# Nanobody substitutions against sporulation protein YabP

The target is sporulation protein YabP from Clostridia.

Target sequence: MVEKEHSVLVERREKLTIKGGVLKVHSFDDSKIILETKLGFMELSGEDIHIEELNLEEGDLSAKGRFDGLKYLEERSLKEKGKGILSKILK

Starting nanobody sequence: EVQLVESGGGLVQAGGSLRLFCAASGFIYMTLLSAWLRQAPGKRREWVAYIMNSGTTDYADSVRDRFTISRDNAKNTVSLQMNSLKPEDTAIYFCAAAFLERDSSTGYFIPTVHWGQGTQVTVSS

Structure prediction before any mutation:
Amino acid sequence: MVEKEHSVLVERREKLTIKGGVLKVHSFDDSKIILETKLGFMELSGEDIHIEELNLEEGDLSAKGRFDGLKYLEERSLKEKGKGILSKILK
Amino acid sequence: EVQLVESGGGLVQAGGSLRLFCAASGFIYMTLLSAWLRQAPGKRREWVAYIMNSGTTDYADSVRDRFTISRDNAKNTVSLQMNSLKPEDTAIYFCAAAFLERDSSTGYFIPTVHWGQGTQVTVSS
């Protein structure tokens, strides 16, 4: 049973809204957000990306920036994408 | 204000085991990543292990299969189980974490890195 749909709306390539299904923020910087969703891991890419609102009870997220793309990821690629946060810690 | 505090360090003989703990205090909106790093005398600080919010882990080659990072969300702690310790593992061990925090000036969420003070691990032969 699905209580809430998972949908993504992108407006003017500048605002992205996800309704339902967001479980966790996996990694985040100003060019990329990796999210864990109930339909898999999701990459949002672009420039000057900011998370405006996040409601994990509803599974909702809104972000602003200049979006270049969004895609759902296979689990294998997550190891490569997770190391970016580690480099911030090491620097 | 979030603070990280390490514990569990000490002196142990080669071949022995030790478990380090890192406790986080204060309000945590979301943990993005937790990590253990170490710094031996005269050497640069190096990463040892990390655990992502998703549960994904990875280890430096020098400790793979000997060290295990784990997280207890109920206690807001991250631990490092260190087995088969060698004199080369002697170092100050630091925990670090990236948390998602709301920036009061912009209202946006940003990742913020916090560090503990470190705990000494000494492995004697």

Every structure and outcome here is a computed prediction, with nothing measured in a laboratory.

## Tyr108 to Glu and Ile110 to Tyr

Problem: In which direction does predicted binding move with Tyr108 to Glu and Ile110 to Tyr, both in the binder's CDR3?

Solution: Downward. Neither the starting nanobody nor this mutant is placed reliably on the target, so contacts cannot explain why. The parent sequence, meaning the best design so far, remains the starting one.

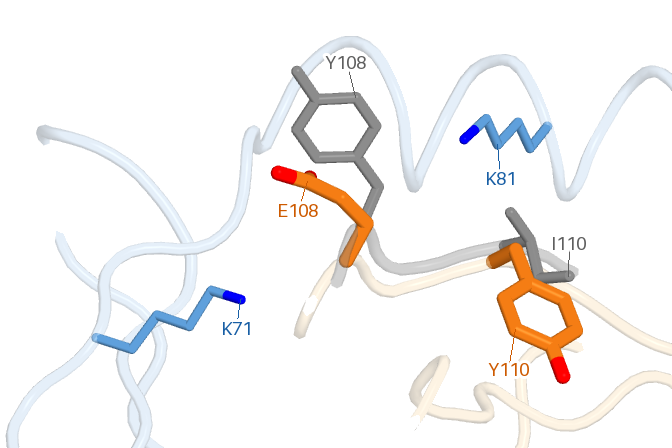
Tyr108 to Glu and Ile110 to Tyr near target Lys71 and Lys81, with the old binder overlaid on the new pose (old side chains gray, new orange, target blue). Only one of the repeated predictions is pictured each time, with dashes for its possible hydrogen bonds; some don't hold up in repeat predictions, and the text doesn't count them.

## Tyr108 to Glu

Problem: Is Tyr108 to Glu alone a help, a hindrance or neither for predicted binding?

Solution: A hindrance. The glutamate is unfavorable even without its partner, though the pose is again too uncertain to show why.

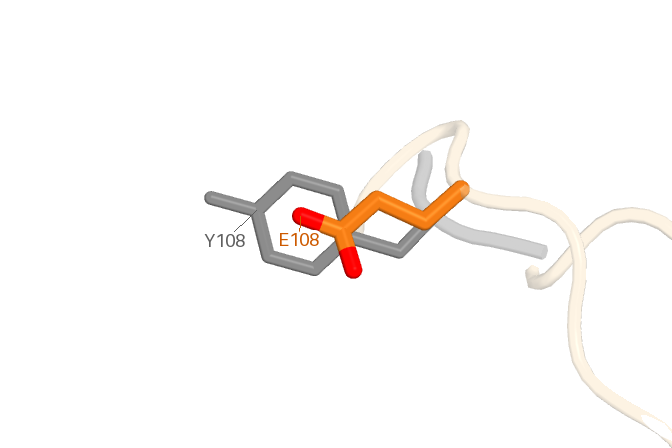
Tyr108 to Glu, with the old binder overlaid on the new pose and no target residue close enough to draw.

## Met52 to Thr and Pro111 to Met

Problem: Is the nanobody expected to bind better or worse after Met52 to Thr in CDR2 and Pro111 to Met in CDR3?

Solution: Better, and both enter the parent sequence. A credible pose appears, with Thr52 against target His26 and Met111 against target Phe28 and Lys88. Methionine offers more nonpolar reach and backbone freedom than proline, but either substitution could be responsible.

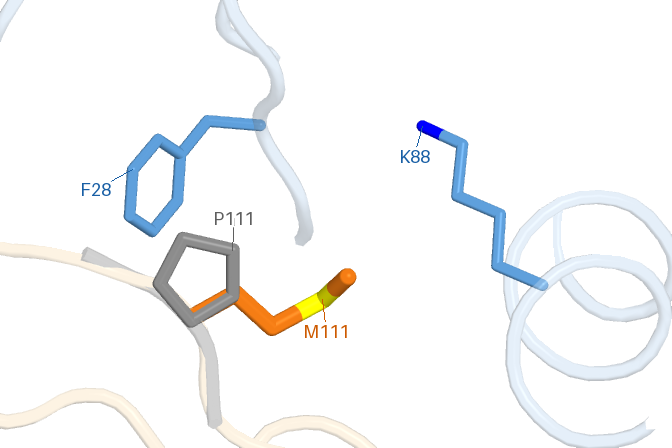
Pro111 to Met beside target Phe28 and Lys88.

## Leu100 to Trp and Phe109 to Met

Problem: Does the CDR3 mutant with Leu100 to Trp and Phe109 to Met lose or gain predicted affinity?

Solution: It loses a great deal, and its placement becomes uncertain. In the parent sequence, Leu100 rests on target Val25 and Phe28, while Phe109 lies against target Ile51, Glu53 and Leu54 and shares a backbone hydrogen bond with Ile51. Tryptophan may crowd the first patch, or methionine may fill the second poorly.

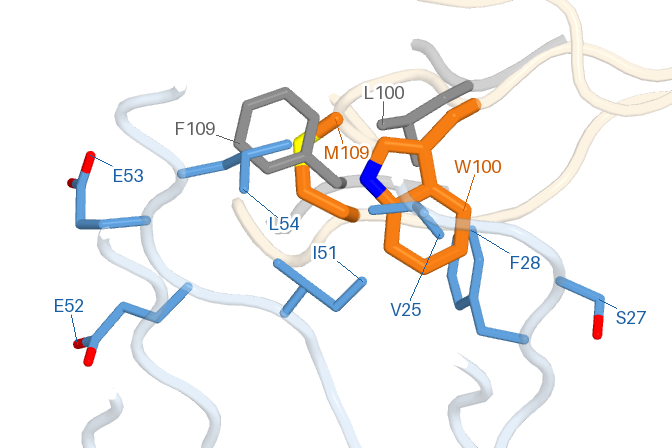
Leu100 to Trp and Phe109 to Met, overlaid on the earlier pose near target Val25, Phe28, Ile51 and Leu54.

## Thr56 to Ile

Problem: Say we introduce Thr56 to Ile in CDR2. Gain, loss or no real change in modelled binding?

Solution: Gain, and it is carried forward. Threonine touches target Lys79, whereas isoleucine also reaches target Leu78, which plausibly suits its larger nonpolar surface. Elsewhere, binder Met111 picks up target Ile85.

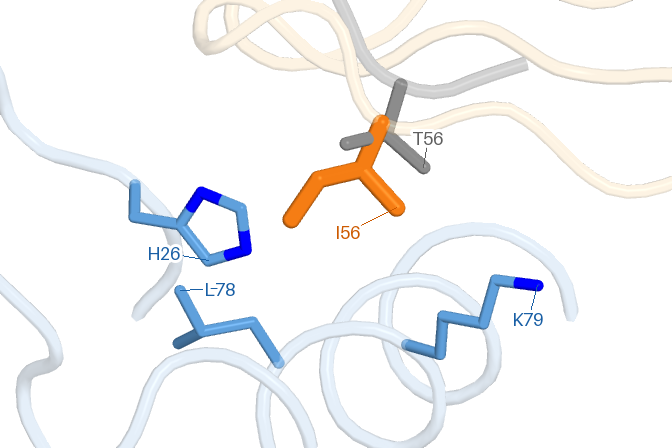
Thr56 to Ile with target His26, Leu78 and Lys79.

## Asn53 to Val

Problem: Which way does Asn53 to Val in CDR2 shift predicted binding?

Solution: Neither way appreciably, so Asn53 stays. Valine keeps the packing and backbone hydrogen bond with target Lys24 but loses the bond to the backbone of target Val25. New contact with target His26 and a hydrogen bond from binder Ser54 to target Glu36 may compensate.

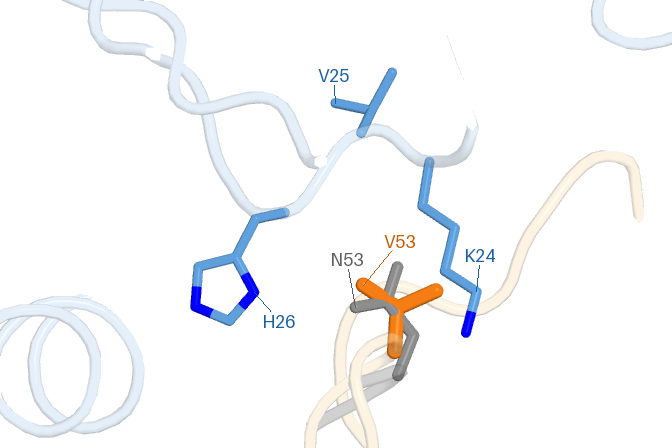
Asn53 to Val beside target Lys24, Val25 and His26.

## Asn53 to His and Tyr108 to Met

Problem: What is your verdict on Asn53 to His with Tyr108 to Met: help, hindrance or neither?

Solution: A large predicted hindrance, leaving no dependable pose. In the parent sequence, Asn53 hydrogen bonds to target Lys24 and Val25, and Tyr108 covers target His50, Glu52 and Lys64. Losing that broad ring may matter, as the glutamate mutant also suggests, but histidine could share the blame.

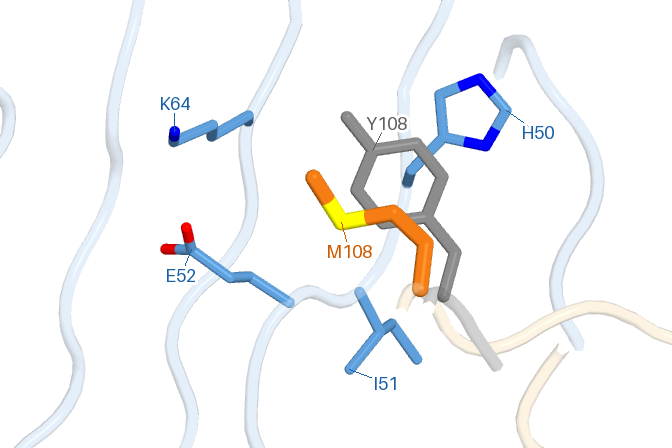
Tyr108 to Met near target His50, Glu52 and Lys64.

## Leu33 to Ile

Problem: Would predicted binding be better or worse after Leu33 to Ile in CDR1?

Solution: Neither, it should be similar, and Leu33 stays. Isoleucine gives up target Gly82 but still meets Ile85 in the target's helix, and that hydrophobic contact may be enough.

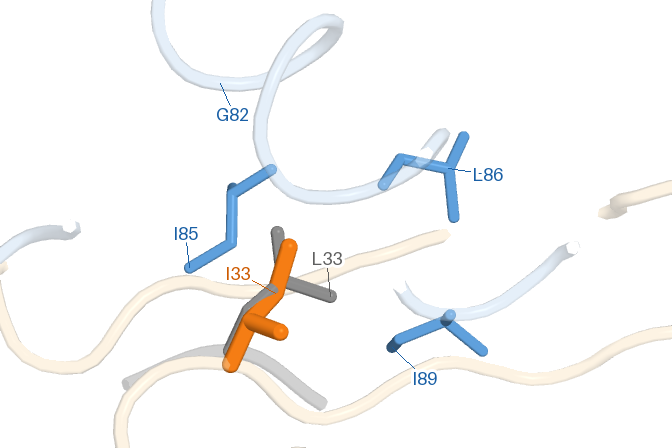
Leu33 to Ile with target Gly82, Ile85, Leu86 and Ile89.

## Ser54 to Arg

Problem: Does Ser54 to Arg in CDR2 gain or lose computed affinity relative to the parent sequence?

Solution: It loses affinity. Arginine keeps serine's contact with target Phe41 and adds a salt bridge to target Glu75, while binder Trp47 gains target Leu90. These additions do not explain the loss, though immobilizing and desolvating a long charged side chain can cost more than a salt bridge returns.

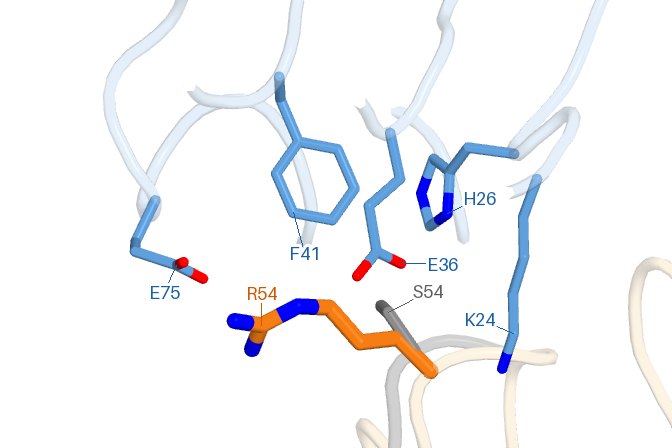
Ser54 to Arg near target Glu36, Phe41 and Glu75.

## Ser54 to Gly and Ile56 to Leu

Problem: Suppose we combine Ser54 to Gly with Ile56 to Leu. Gain, loss or no real change?

Solution: A predicted loss. Position 54 leaves target Phe41 and only grazes His26, while position 56 loosens against target Leu78 and Lys79. Thinner CDR2 packing is a likely cause, but the two effects cannot be separated.

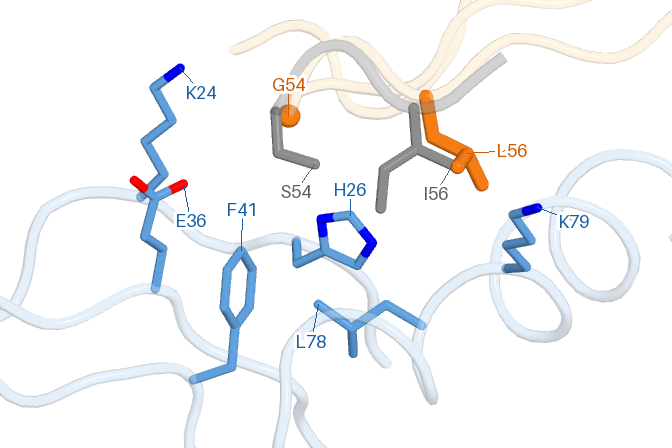
Ser54 to Gly and Ile56 to Leu with target His26, Phe41, Leu78 and Lys79.

## Arg102 to Met

Problem: In which direction does Arg102 to Met in CDR3 move modelled binding?

Solution: Downward. Arginine forms a salt bridge with target Glu53, whereas neutral methionine finds no lasting partner. Binder Trp47 gains target Leu90, but apparently that does not replace the charge pairing.

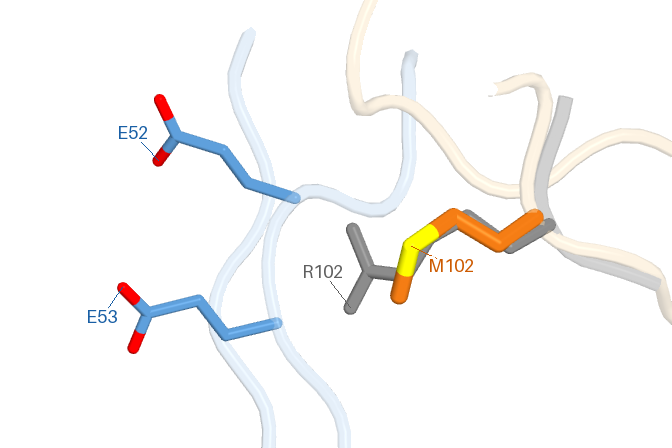
Arg102 to Met beside target Glu52 and Glu53.

## Ala97 to Val

Problem: Does Ala97 to Val in CDR3 help or hinder predicted binding?

Solution: Neither, really, so Ala97 stays. Alanine only brushes target Ile89 and valine makes no consistent contact, suggesting a marginal position. Binder Trp47 again gains target Leu90 without evident benefit.

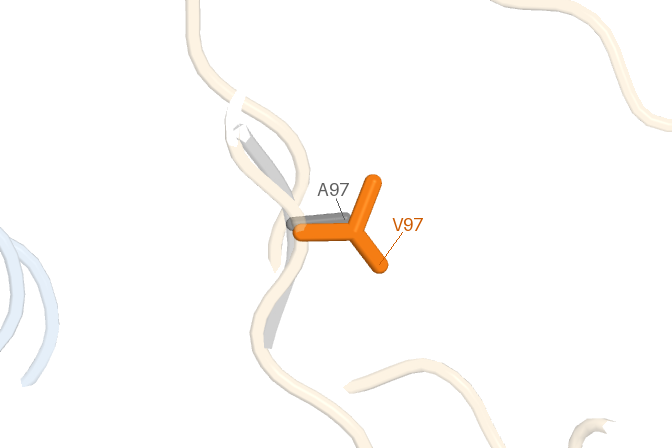
Ala97 to Val, with no target residue close enough to draw.

## Ser34 to Thr and Ser54 to Gly

Problem: Should we expect better or worse binding from Ser34 to Thr in CDR1 together with Ser54 to Gly?

Solution: Worse, by prediction. Neither residue at 34 engages the target steadily, and Gly54 trades target Phe41 for faint contact with His26 and Glu36. Both mutants containing Gly54 fall behind, which casts suspicion on it, although it is never tested alone.

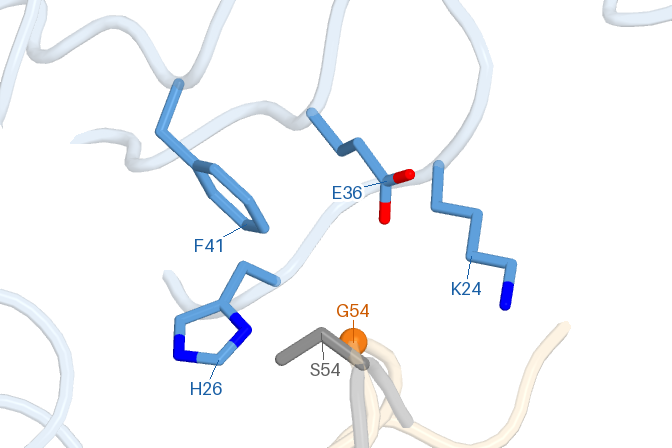
Ser54 to Gly near target His26, Glu36 and Phe41.

## Ile28 to Thr

Problem: Does the mutant with Ile28 to Thr in CDR1 lose or gain predicted affinity?

Solution: It gains affinity and becomes the parent sequence. Neither side chain holds on to the target, and binder Tyr29 even loses a hydrogen bond to the backbone of target Leu54. The contacts leave this gain unexplained.

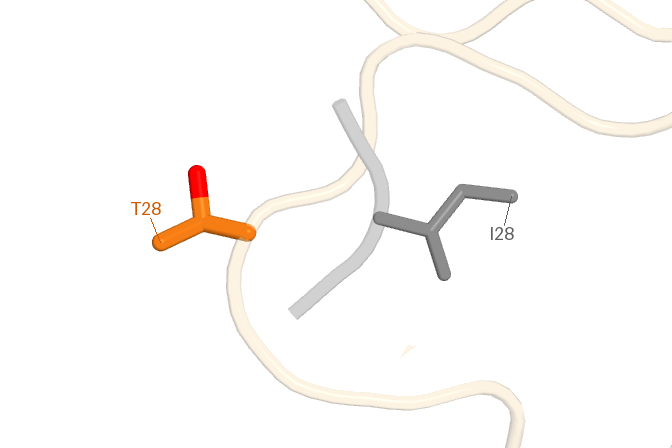
Ile28 to Thr, with no target residue near enough to show.

## Ile110 to Gly

Problem: Say we put Ile110 to Gly into CDR3. Gain, loss or no real change in computed binding?

Solution: Loss. Both residues only skim target Phe28, so contacts reveal little. Glycine may make the loop too flexible between binder Phe109 and Met111, which both press against the target.

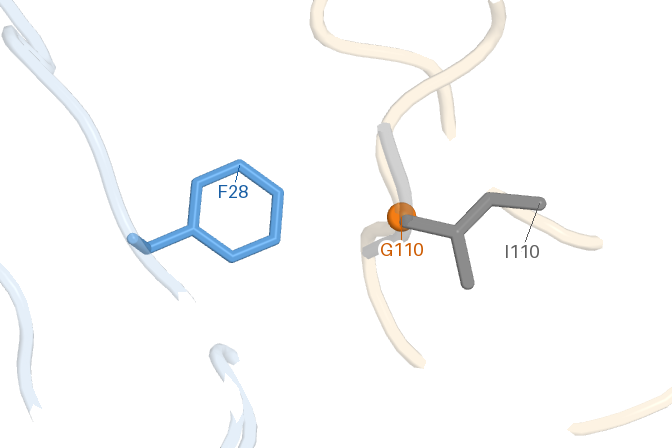
Ile110 to Gly beside target Phe28.

## Ile56 to Gln and Ile110 to Trp

Problem: Which way does predicted binding go with Ile56 to Gln and Ile110 to Trp?

Solution: Sharply downward, and the pose is no longer trustworthy. Beforehand, Ile56 rests on target Leu78 and Ile110 lightly touches target Phe28. Polar glutamine may suit the leucine poorly, or tryptophan may be too bulky for its place in CDR3.

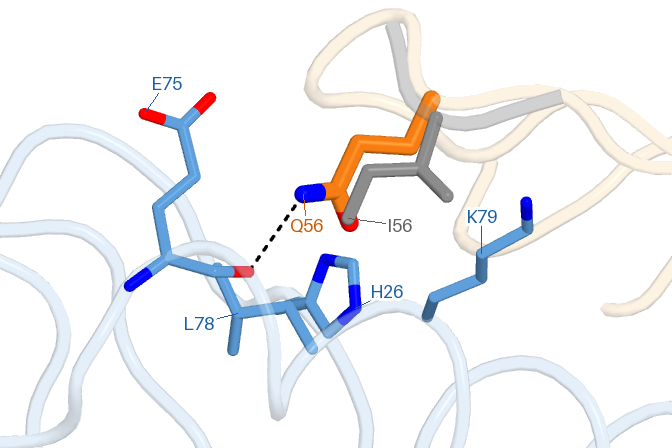
Ile56 to Gln with target His26, Glu75, Leu78 and Lys79.

## Leu32 to Asp

Problem: Is Leu32 to Asp in CDR1 a help, a hindrance or neither for modelled binding?

Solution: A major hindrance. Leucine sits against target Val25 and Phe28, while aspartate instead contacts and hydrogen bonds to target His26. Its neighbors shift too: binder Met30 loses target Val25 and Leu56, binder Tyr29 gains target Leu54 and Leu56, and binder Leu33 swaps target Gly82 for Leu86. The new hydrogen bonds seemingly cannot repay bringing a charge to a hydrophobic patch.

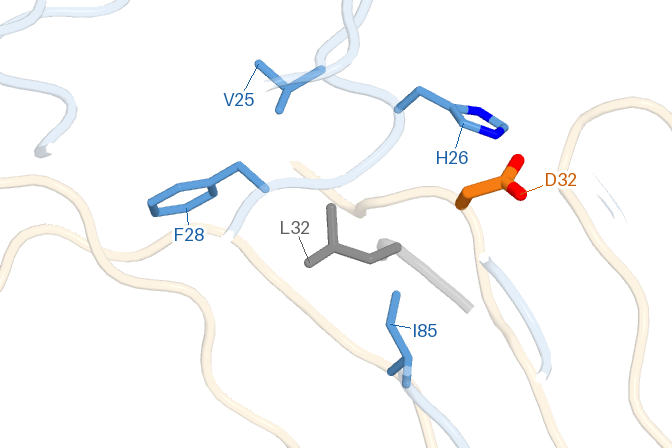
Leu32 to Asp near target Val25, His26, Phe28 and Ile85.

## Ile56 to Trp and Val113 to Ile

Problem: Is binding predicted to be better or worse after Ile56 to Trp in CDR2 and Val113 to Ile in CDR3?

Solution: Far better, and both are kept. Position 56 moves from target Leu78 to Lys81, where the ring may lie along lysine's nonpolar stem. The slightly larger Ile113 retains target Ile89 and adds Lys88, and binder framework residue Leu37 also reaches Ile89. Fuller packing around the target's helix may explain the gain, but neither substitution can be credited alone.

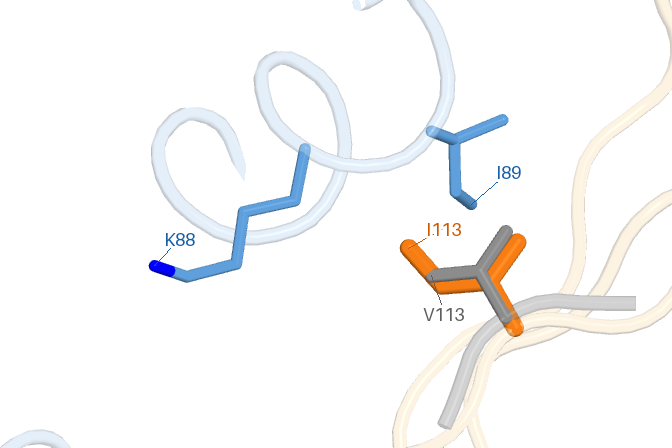
Val113 to Ile beside target Lys88 and Ile89.

## Gly107 to Leu

Problem: Does Gly107 to Leu in CDR3 gain or lose predicted affinity?

Solution: It loses affinity. Like glycine, leucine hardly reaches target Glu52. Binder Arg102 loses its hydrogen bond to that residue's backbone, although binder Ser54 gains one to target His26. The loop may need glycine's backbone freedom to position the arginine.

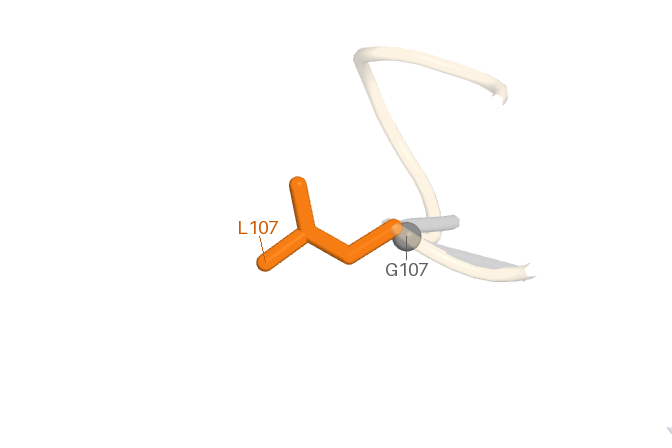
Gly107 to Leu, with no target residue close enough to draw.

## What YabP wants from a binder

The best design overall is predicted to bind far better than the start, with a confidently modelled interface. It carries Ile28 to Thr, Met52 to Thr, Thr56 to Trp, Pro111 to Met and Val113 to Ile.

Final sequence: EVQLVESGGGLVQAGGSLRLFCAASGFTYMTLLSAWLRQAPGKRREWVAYITNSGWTDYADSVRDRFTISRDNAKNTVSLQMNSLKPEDTAIYFCAAAFLERDSSTGYFIMTIHWGQGTQVTVSS

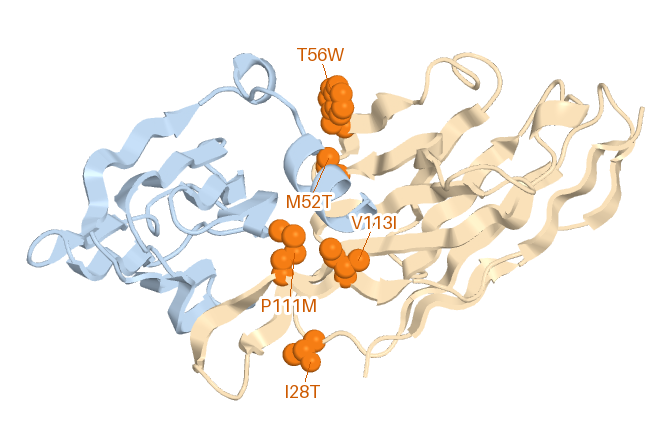
The final complex, with the target pale blue, the binder pale orange and side chains that differ from the start as orange spheres.

The predictions favor nonpolar coverage of two target surfaces. Binder Met30, Leu32 and Leu100 cover the patch around target Val25 and Phe28. Binder Leu33, Met111 and Ile113, with framework Leu37, Trp47 and Trp115, cover the target's helix from Ile85 to Leu90. Nearby, binder position 56 does best with tryptophan against target Lys81, at least when paired with Ile113.

Along the target strand from His50 to Leu54, they favor aromatic binder residues at 108 and 109, a backbone hydrogen bond to target Ile51, and arginine at 102 opposite target Glu53. CDR2 fares well with small polar residues at 52 and 54, and CDR1 with threonine at 28, for reasons the contacts do not reveal.

They disfavor acidic residues at binder positions 32 and 108, arginine at 54, leucine at 107 and glycine at 110, and possibly tryptophan at 100 or 110. An added hydrogen bond or salt bridge is no guarantee of better predicted binding, especially when hydrophobic packing is given up for it.